# Changing a nanobody against a Polymorphobacter protein

The target is an endonuclease domain-containing protein from Polymorphobacter.

Target sequence: MRNDPTKPEAVLWSHLRASQTGYKFRRQSVIEPYIVDFFCPLVGLVVELDGATHRAEQDIRRDDDLLQKGFKVLRFGNAEVSADIDRVLDAIFVTARAMPPRFGPLPHPPAPSPEWEGGQ

Starting nanobody, numbered sequentially: QVQLVESGGGSVQPGGSLRLSCVVSGYTYGISALGWFRQVPGKGLEWVSGIHRGDGNAYYADSVKGRFTISQDNAKNTVYLQMNSLKPEDTAMYYCAALDDDDGSDYLTKYWGKGTQVTVSS

Predicted starting complex, target first:
Amino acid sequence: MRNDPTKPEAVLWSHLRASQTGYKFRRQSVIEPYIVDFFCPLVGLVVELDGATHRAEQDIRRDDDLLQKGFKVLRFGNAEVSADIDRVLDAIFVTARAMPPRFGPLPHPPAPSPEWEGGQ
Amino acid sequence: QVQLVESGGGSVQPGGSLRLSCVVSGYTYGISALGWFRQVPGKGLEWVSGIHRGDGNAYYADSVKGRFTISQDNAKNTVYLQMNSLKPEDTAMYYCAALDDDDGSDYLTKYWGKGTQVTVSS
């Protein structure tokens, strides 16, 4: 549902996609079984906006599942984004800069061949 | 295609220093991170150090903190590993690695060099 974001989602995305820090974000990324609002694959950072339909207990279970998969989750309310986008962006990039690059599990180096084909 | 070529390996005595280099060539626009790994024969790869290309933030395994320094020269597409106070347990094949974020997916492509040998012995 990438084409119909909430207004706060659209505002945050416009700033995230404009970033030139090397921390590239994706919108509406699939991390099975979830579709997350924003995702930085380089460090494994998930950013979620709460506003429409989420409840705290469901969010805790979702965040725990994502953590078990090796991802960190930041959550912001829609009101936070609307009131102070600069604070939201600062928190996102401070968090991302604190996270090492996500090289993931490494088999033997396949010096002559590409190692990665479609997995995580 | 991205290619990584390591150099600077060799033999040193305990307490010595070496500086490894890794030159990254090809289409490097999407390279978002670089790192160093090492492998003792018959054992798995061990992550040593990584650096975010965009802001230069550096990260280290506990076993090398304070002794090794990763740095980059983006104008030359080169990452370095300065290794000081070397110990026999640092003996390994050292590999450069890169993460490419330009394929348009939620996955990152990983590239590897062929490695450079570091031997620390008296």

All structures and binding outcomes here are computed predictions, not measurements.

## Trial 1: Y59D

Q: The binder's CDR2 Tyr59 rests against target Met99, Pro100 and Pro101 and hydrogen-bonds to the Arg97 and Met99 backbones. What consequence does Y59D have for binding?

A: Predicted binding becomes far weaker, and the starting design remains the parent sequence. No reliable pose emerges, probably because a short, charged aspartate cannot replace a ring on this nonpolar stretch.

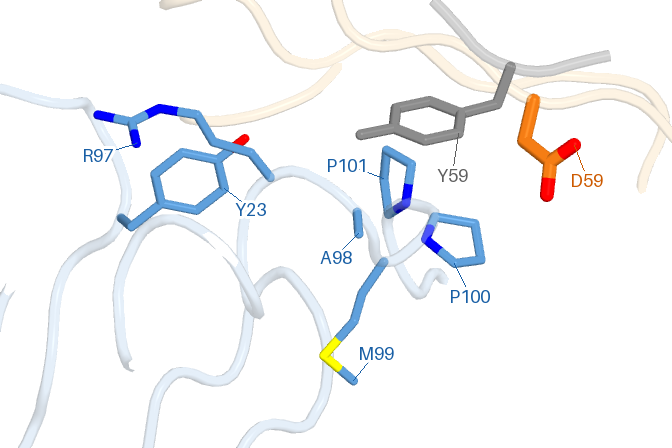
Y59D near Arg97 and Met99 to Pro101, with the old side chain gray, the new one orange and target residues blue. These views use one predicted model apiece and draw its polar contacts as dashes; the text goes by what most predictions agree on, which may be fewer bonds.

## Trial 2: D55N

Q: CDR2 Asp55 touches and hydrogen-bonds to target Tyr23. If D55N were made, would binding suffer?

A: No, predicted binding improves, and D55N joins the parent sequence. Asn55 keeps the hydrogen bond, while the pose shifts and binder Lys110 loses its bond to the target's Phe103 backbone. A neutral amide may be easier to shield from water here.

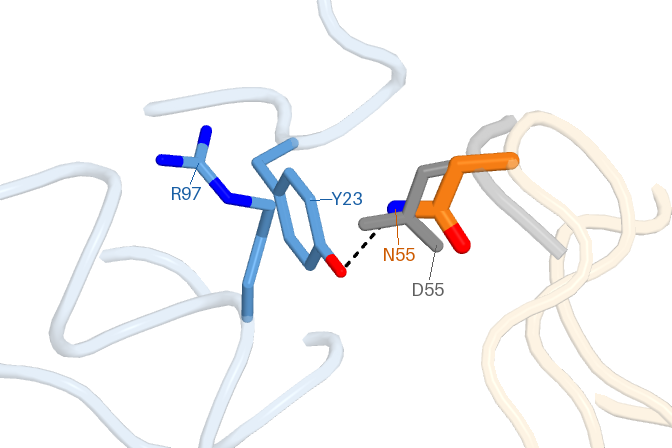
D55N beside target Tyr23 and Arg97.

## Trial 3: K110T

Q: CDR3 Lys110 lies against target Phe103 and Gly104 and hydrogen-bonds to the Pro105 backbone. How does binding shift, if at all, with K110T?

A: It shifts upward in the prediction, so the change is kept. In an adjusted pose, Thr110 still touches Phe103 and bonds to the Gly104 backbone instead. A shorter side chain may sacrifice less freedom on binding.

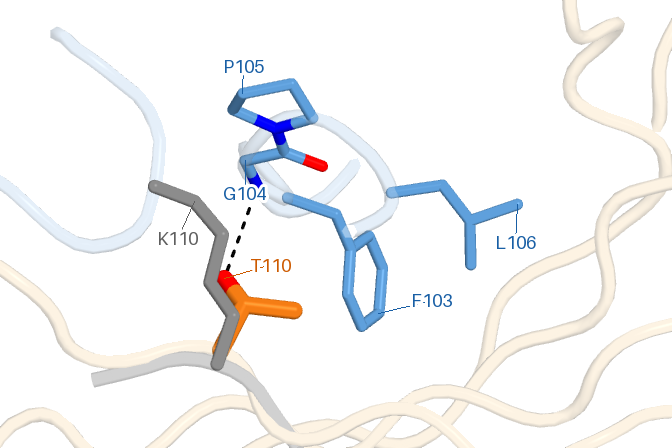
K110T with target Phe103, Gly104 and Pro105.

## Trial 4: L108N

Q: CDR3 Leu108 contacts target Pro41. What does L108N do to binding?

A: Predicted binding is essentially unchanged, and leucine stays. Asn108 retains the contact and adds hydrogen bonds to the target's Pro41 and Arg102 backbones, which may only repay the cost of shedding water.

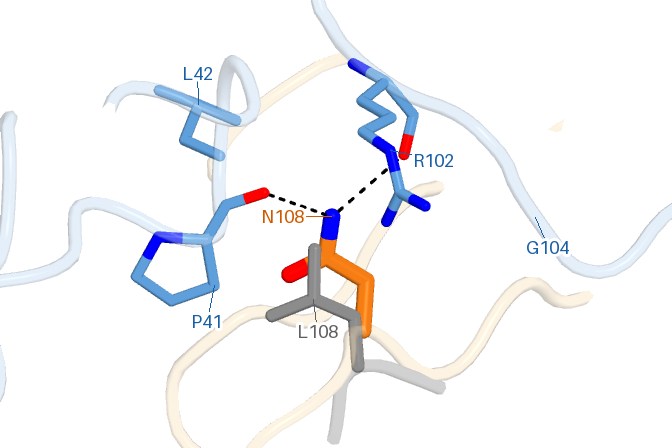
L108N near target Pro41, Leu42 and Arg102.

## Trial 5: N57M

Q: CDR2 Asn57 only grazes target Tyr23 and Arg97. Would binding suffer with N57M?

A: No, it is predicted to hold about steady, and the change is set aside. Met57 just brushes Arg97, suggesting a peripheral position. Binder Asp106 and Leu108 gain contacts with target Arg26 and Arg102, respectively, without evident benefit.

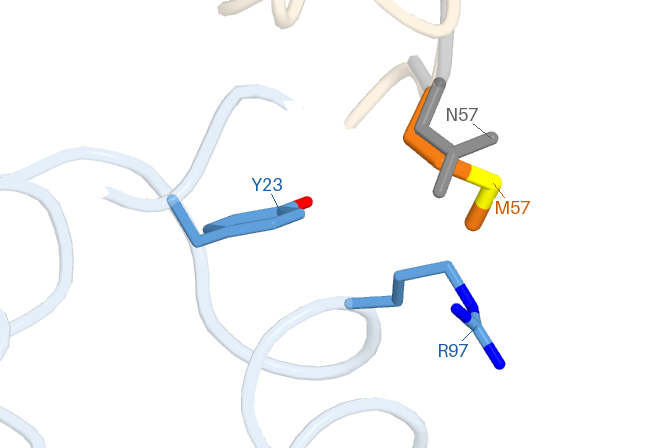
N57M with target Tyr23 and Arg97.

## Trial 6: D101S

Q: CDR3 Asp101 forms a salt bridge with target Lys24. Does binding shift with D101S?

A: Predicted binding hardly shifts, and aspartate stays. Ser101 has no lasting contact, and binder Leu99 loses touch with target Arg102. Binder Asp102, which also pairs with Lys24 in the parent sequence, may cover the loss.

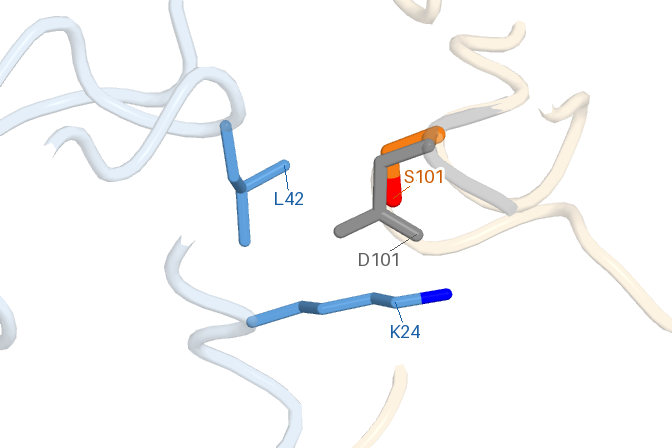
D101S near target Lys24 and Leu42.

## Trial 7: Y107E

Q: CDR3 Tyr107 has no consistent target contact in the parent sequence. What consequence does Y107E have?

A: Almost none for predicted binding, so the parent sequence stands. Glu107 finds no regular partner either, which may explain why such different chemistry is tolerated.

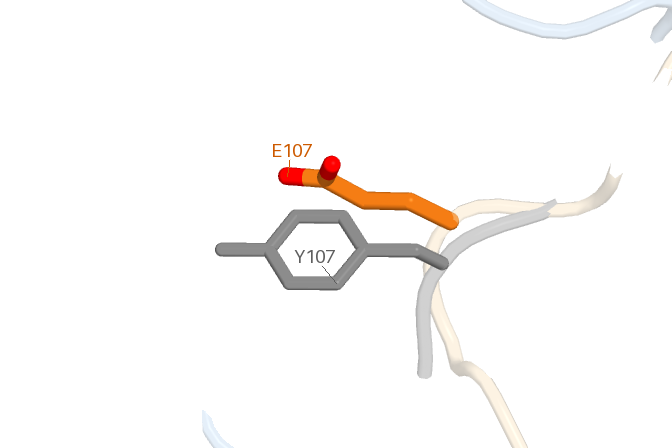
Y107E, with no target residue close enough to draw.

## Trial 8: A33L, G35L and D101Y

Q: In CDR1, Ala33 sits against target Pro101 and Gly35 skims target Phe103, while CDR3 Asp101 pairs with target Lys24. If A33L, G35L and D101Y were made together, would binding suffer?

A: Yes, predicted binding suffers badly, and none is kept. There is no dependable pose to inspect. Added bulk may crowd the interface, but this trial cannot single out a cause.

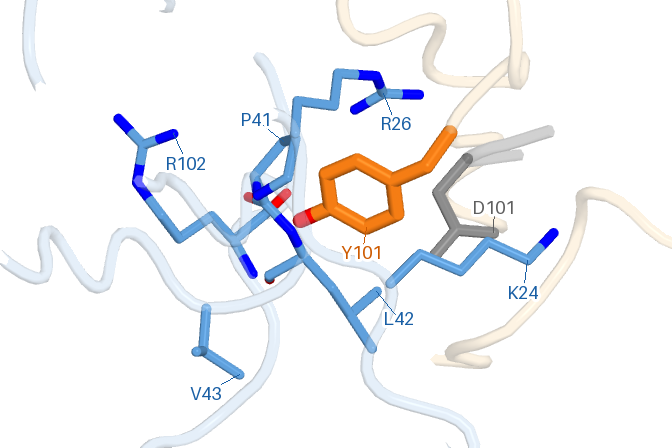
D101Y, laid onto the parent sequence's pose, near target Lys24, Arg26 and Leu42.

## Trial 9: D102Y

Q: CDR3 Asp102 makes a salt bridge to target Lys24. How does binding shift, if at all, with D102Y?

A: Computed binding stays about level, and the change is dropped. Tyr102 makes no persistent contact, while the binder's Gly104 backbone gains a hydrogen bond to target Arg26. That bond or the neighboring binder Asp101 may compensate.

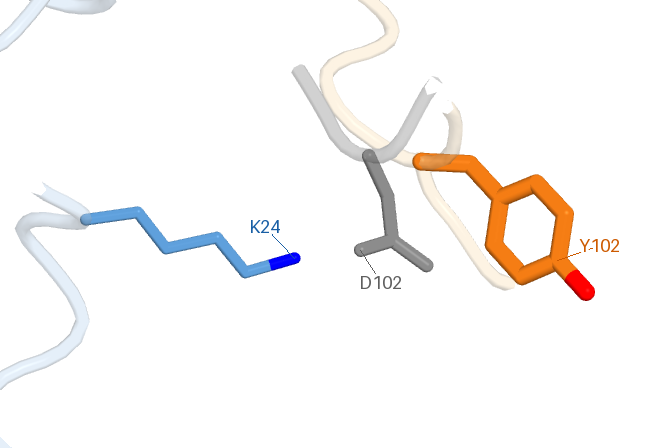
D102Y beside target Lys24.

## Trial 10: S105I

Q: The backbone of CDR3 Ser105 hydrogen-bonds to target Arg26. What does S105I mean for binding?

A: Predicted binding is much the same, and serine stays. The pose moves and Ile105 disengages, but binder Tyr107 now meets target Arg26 and Pro41, and binder Leu108 reaches target Arg102. These gains plausibly offset the lost bond.

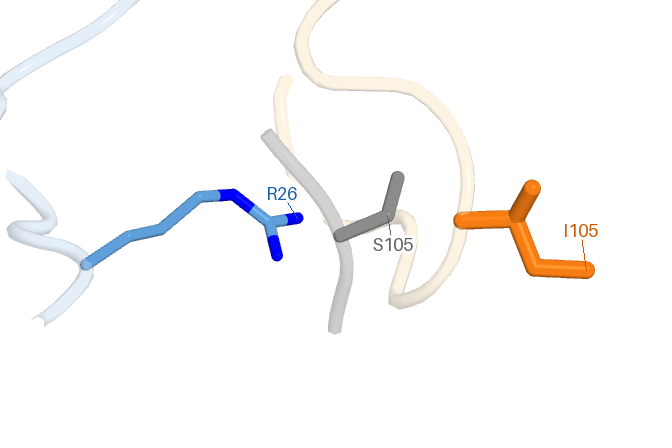
S105I beside target Arg26.

## Trial 11: A33L

Q: CDR1 Ala33 rests on target Pro101. If A33L were made alone, would binding suffer?

A: Yes, modelled binding suffers greatly, and alanine stays. No convincing pose forms, suggesting too little room for leucine. This change alone could account for the result of trial 8.

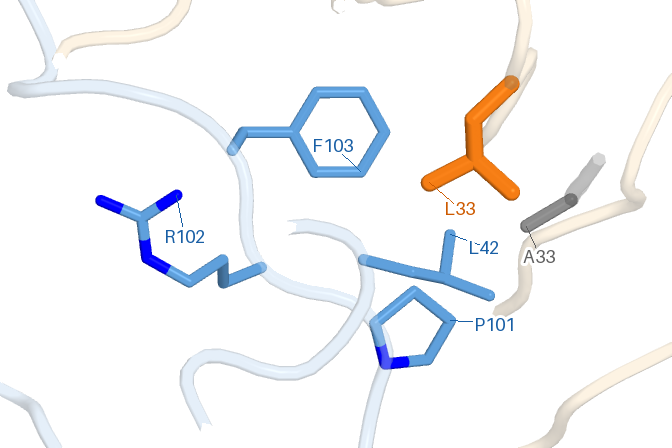
A33L among target Leu42, Pro101 and Phe103.

## Trial 12: A33F

Q: How does binding shift when A33F replaces that same small contact with target Pro101 with an aromatic ring?

A: Predicted binding shifts sharply downward, and the parent sequence stands. Again no reliable pose emerges. Leucine and phenylalanine are both nonpolar, so size is the likely problem.

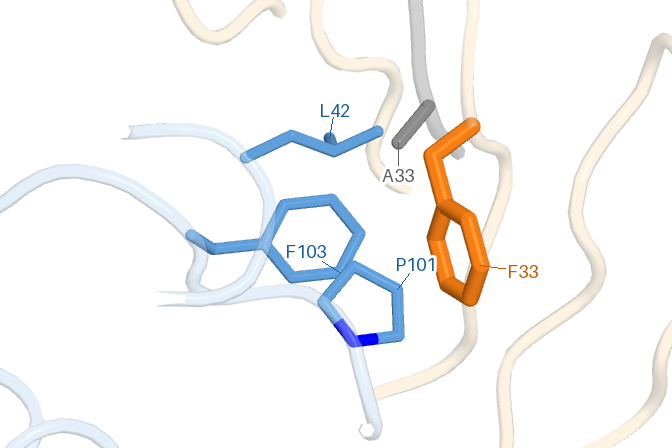
A33F with target Leu42, Pro101 and Phe103.

## Trial 13: G30N, G54F and D103E

Q: CDR1 Gly30 and CDR2 Gly54 lack stable target contacts, and CDR3 Asp103 only brushes target Arg26. What consequence do G30N, G54F and D103E have together?

A: Predicted binding becomes stronger, and all three enter the parent sequence. Phe54 covers target Thr21, Gly22, Tyr23 and Leu42, Glu103 forms a salt bridge with target Lys24, and Asn30 remains unengaged.

As the pose shifts, binder His52 trades target Gly22 for Leu42, Pro101 and a hydrogen bond to the Met99 backbone. Binder Ser32 and Leu99 lose contact with target Leu42 and Arg102, respectively. Both the ring's packing and glutamate's longer reach could help, but neither is tested alone.

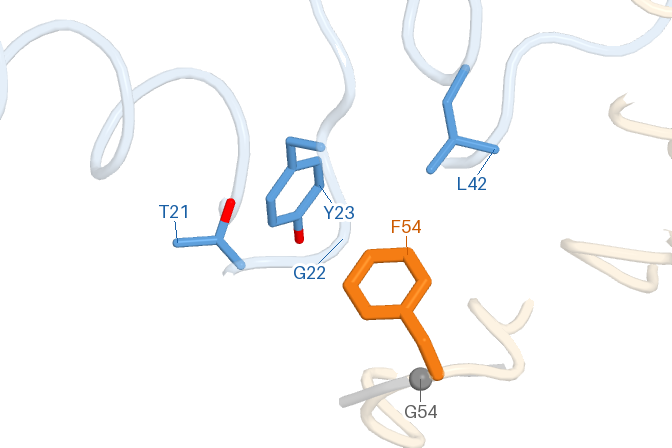
G54F with target Thr21, Gly22, Tyr23 and Leu42.

## Trial 14: G35S, N57Q and D101Y

Q: Binder Gly35 lightly touches target Phe103, binder Asn57 skims target Tyr23 and Arg97, and binder Asp101 now pairs with target Lys24 and Arg26. Would binding suffer with G35S, N57Q and D101Y?

A: Yes, predicted binding suffers severely, and all are discarded. Without a trustworthy pose, contacts cannot identify the cause. Lost salt bridges or crowding at binder positions 35 or 101 are possibilities.

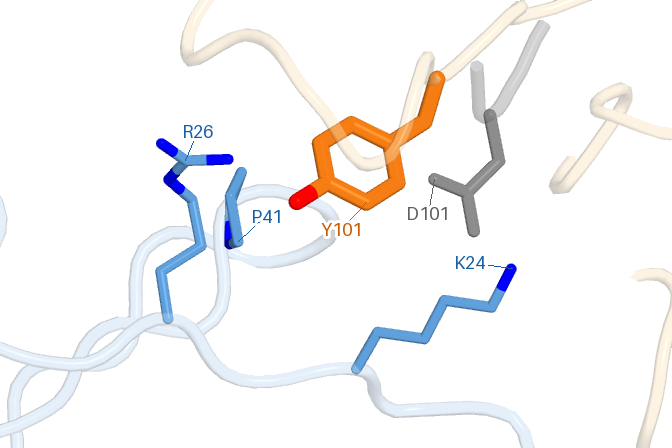
D101Y near target Lys24, Arg26 and Pro41.

## Trial 15: G50L, I51A and Y59W

Q: In CDR2, Gly50 and Ile51 graze target Pro101, while Tyr59 lies along target Arg97 to Pro101, bonding to the Arg97 backbone. How does binding shift with G50L, I51A and Y59W?

A: It shifts downward in the prediction, and the parent sequence is retained. Leu50 meets target Pro101 and Phe103, Ala51 loses contact, and Trp59 touches target Tyr23 and Pro101 while bonding to the Met99 backbone.

Among other rearrangements, binder Asn30 gains a hydrogen bond to target Lys24, but binder Ala33 and His52 leave target Pro101 and Leu42, respectively. The larger side chains may displace a better fit, though their effects cannot be separated.

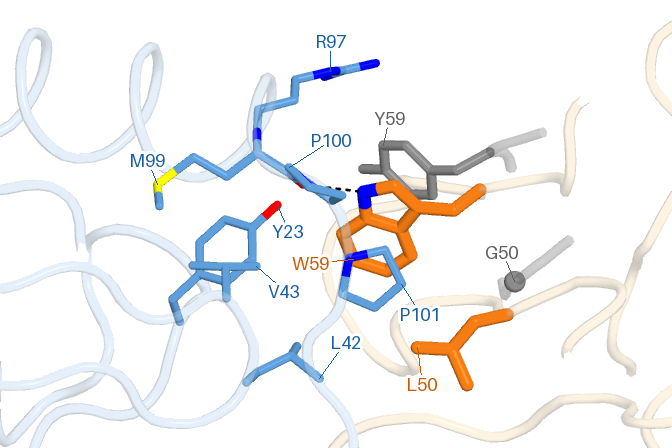
Y59W and G50L near target Tyr23, Met99 and Pro101.

## The final design

The best design comes from trial 13 and carries G30N, G54F, D55N, D103E and K110T. It is predicted to bind far better than the start, with moderate confidence in its modelled interface.

Final sequence: QVQLVESGGGSVQPGGSLRLSCVVSGYTYNISALGWFRQVPGKGLEWVSGIHRFNGNAYYADSVKGRFTISQDNAKNTVYLQMNSLKPEDTAMYYCAALDDDEGSDYLTTYWGKGTQVTVSS

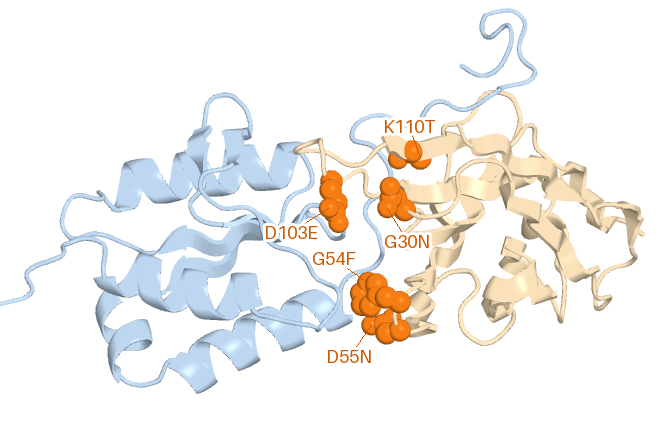
The final complex, with the target pale blue, the binder pale orange and side chains that differ from the start as orange spheres.

## What this target wants from a binder

The predictions favor a close fit along target Arg97 to Phe103. The binder supplies aromatic Tyr59, small Ala33 against Pro101, and nonpolar Phe37, Ala97 and Leu99 around Phe103. Neutral hydrogen-bonding side chains, Asn55 and Thr110, do better than the charged originals.

The favored binder also places Phe54 and His52 against target Tyr23 and Leu42, and acidic CDR3 residues near target Lys24 and Arg26. Support for Phe54 and Glu103 comes only from a combined change.

Avoid bulk at binder position 33 and aspartate at 59. Enlarging binder Gly35 or Gly50, or introducing Trp59 or Tyr101, deserves caution, although these fare poorly only in combinations. The single changes tried at binder positions 57, 101, 102, 105, 107 and 108 make little predicted difference, even when they add hydrogen bonds.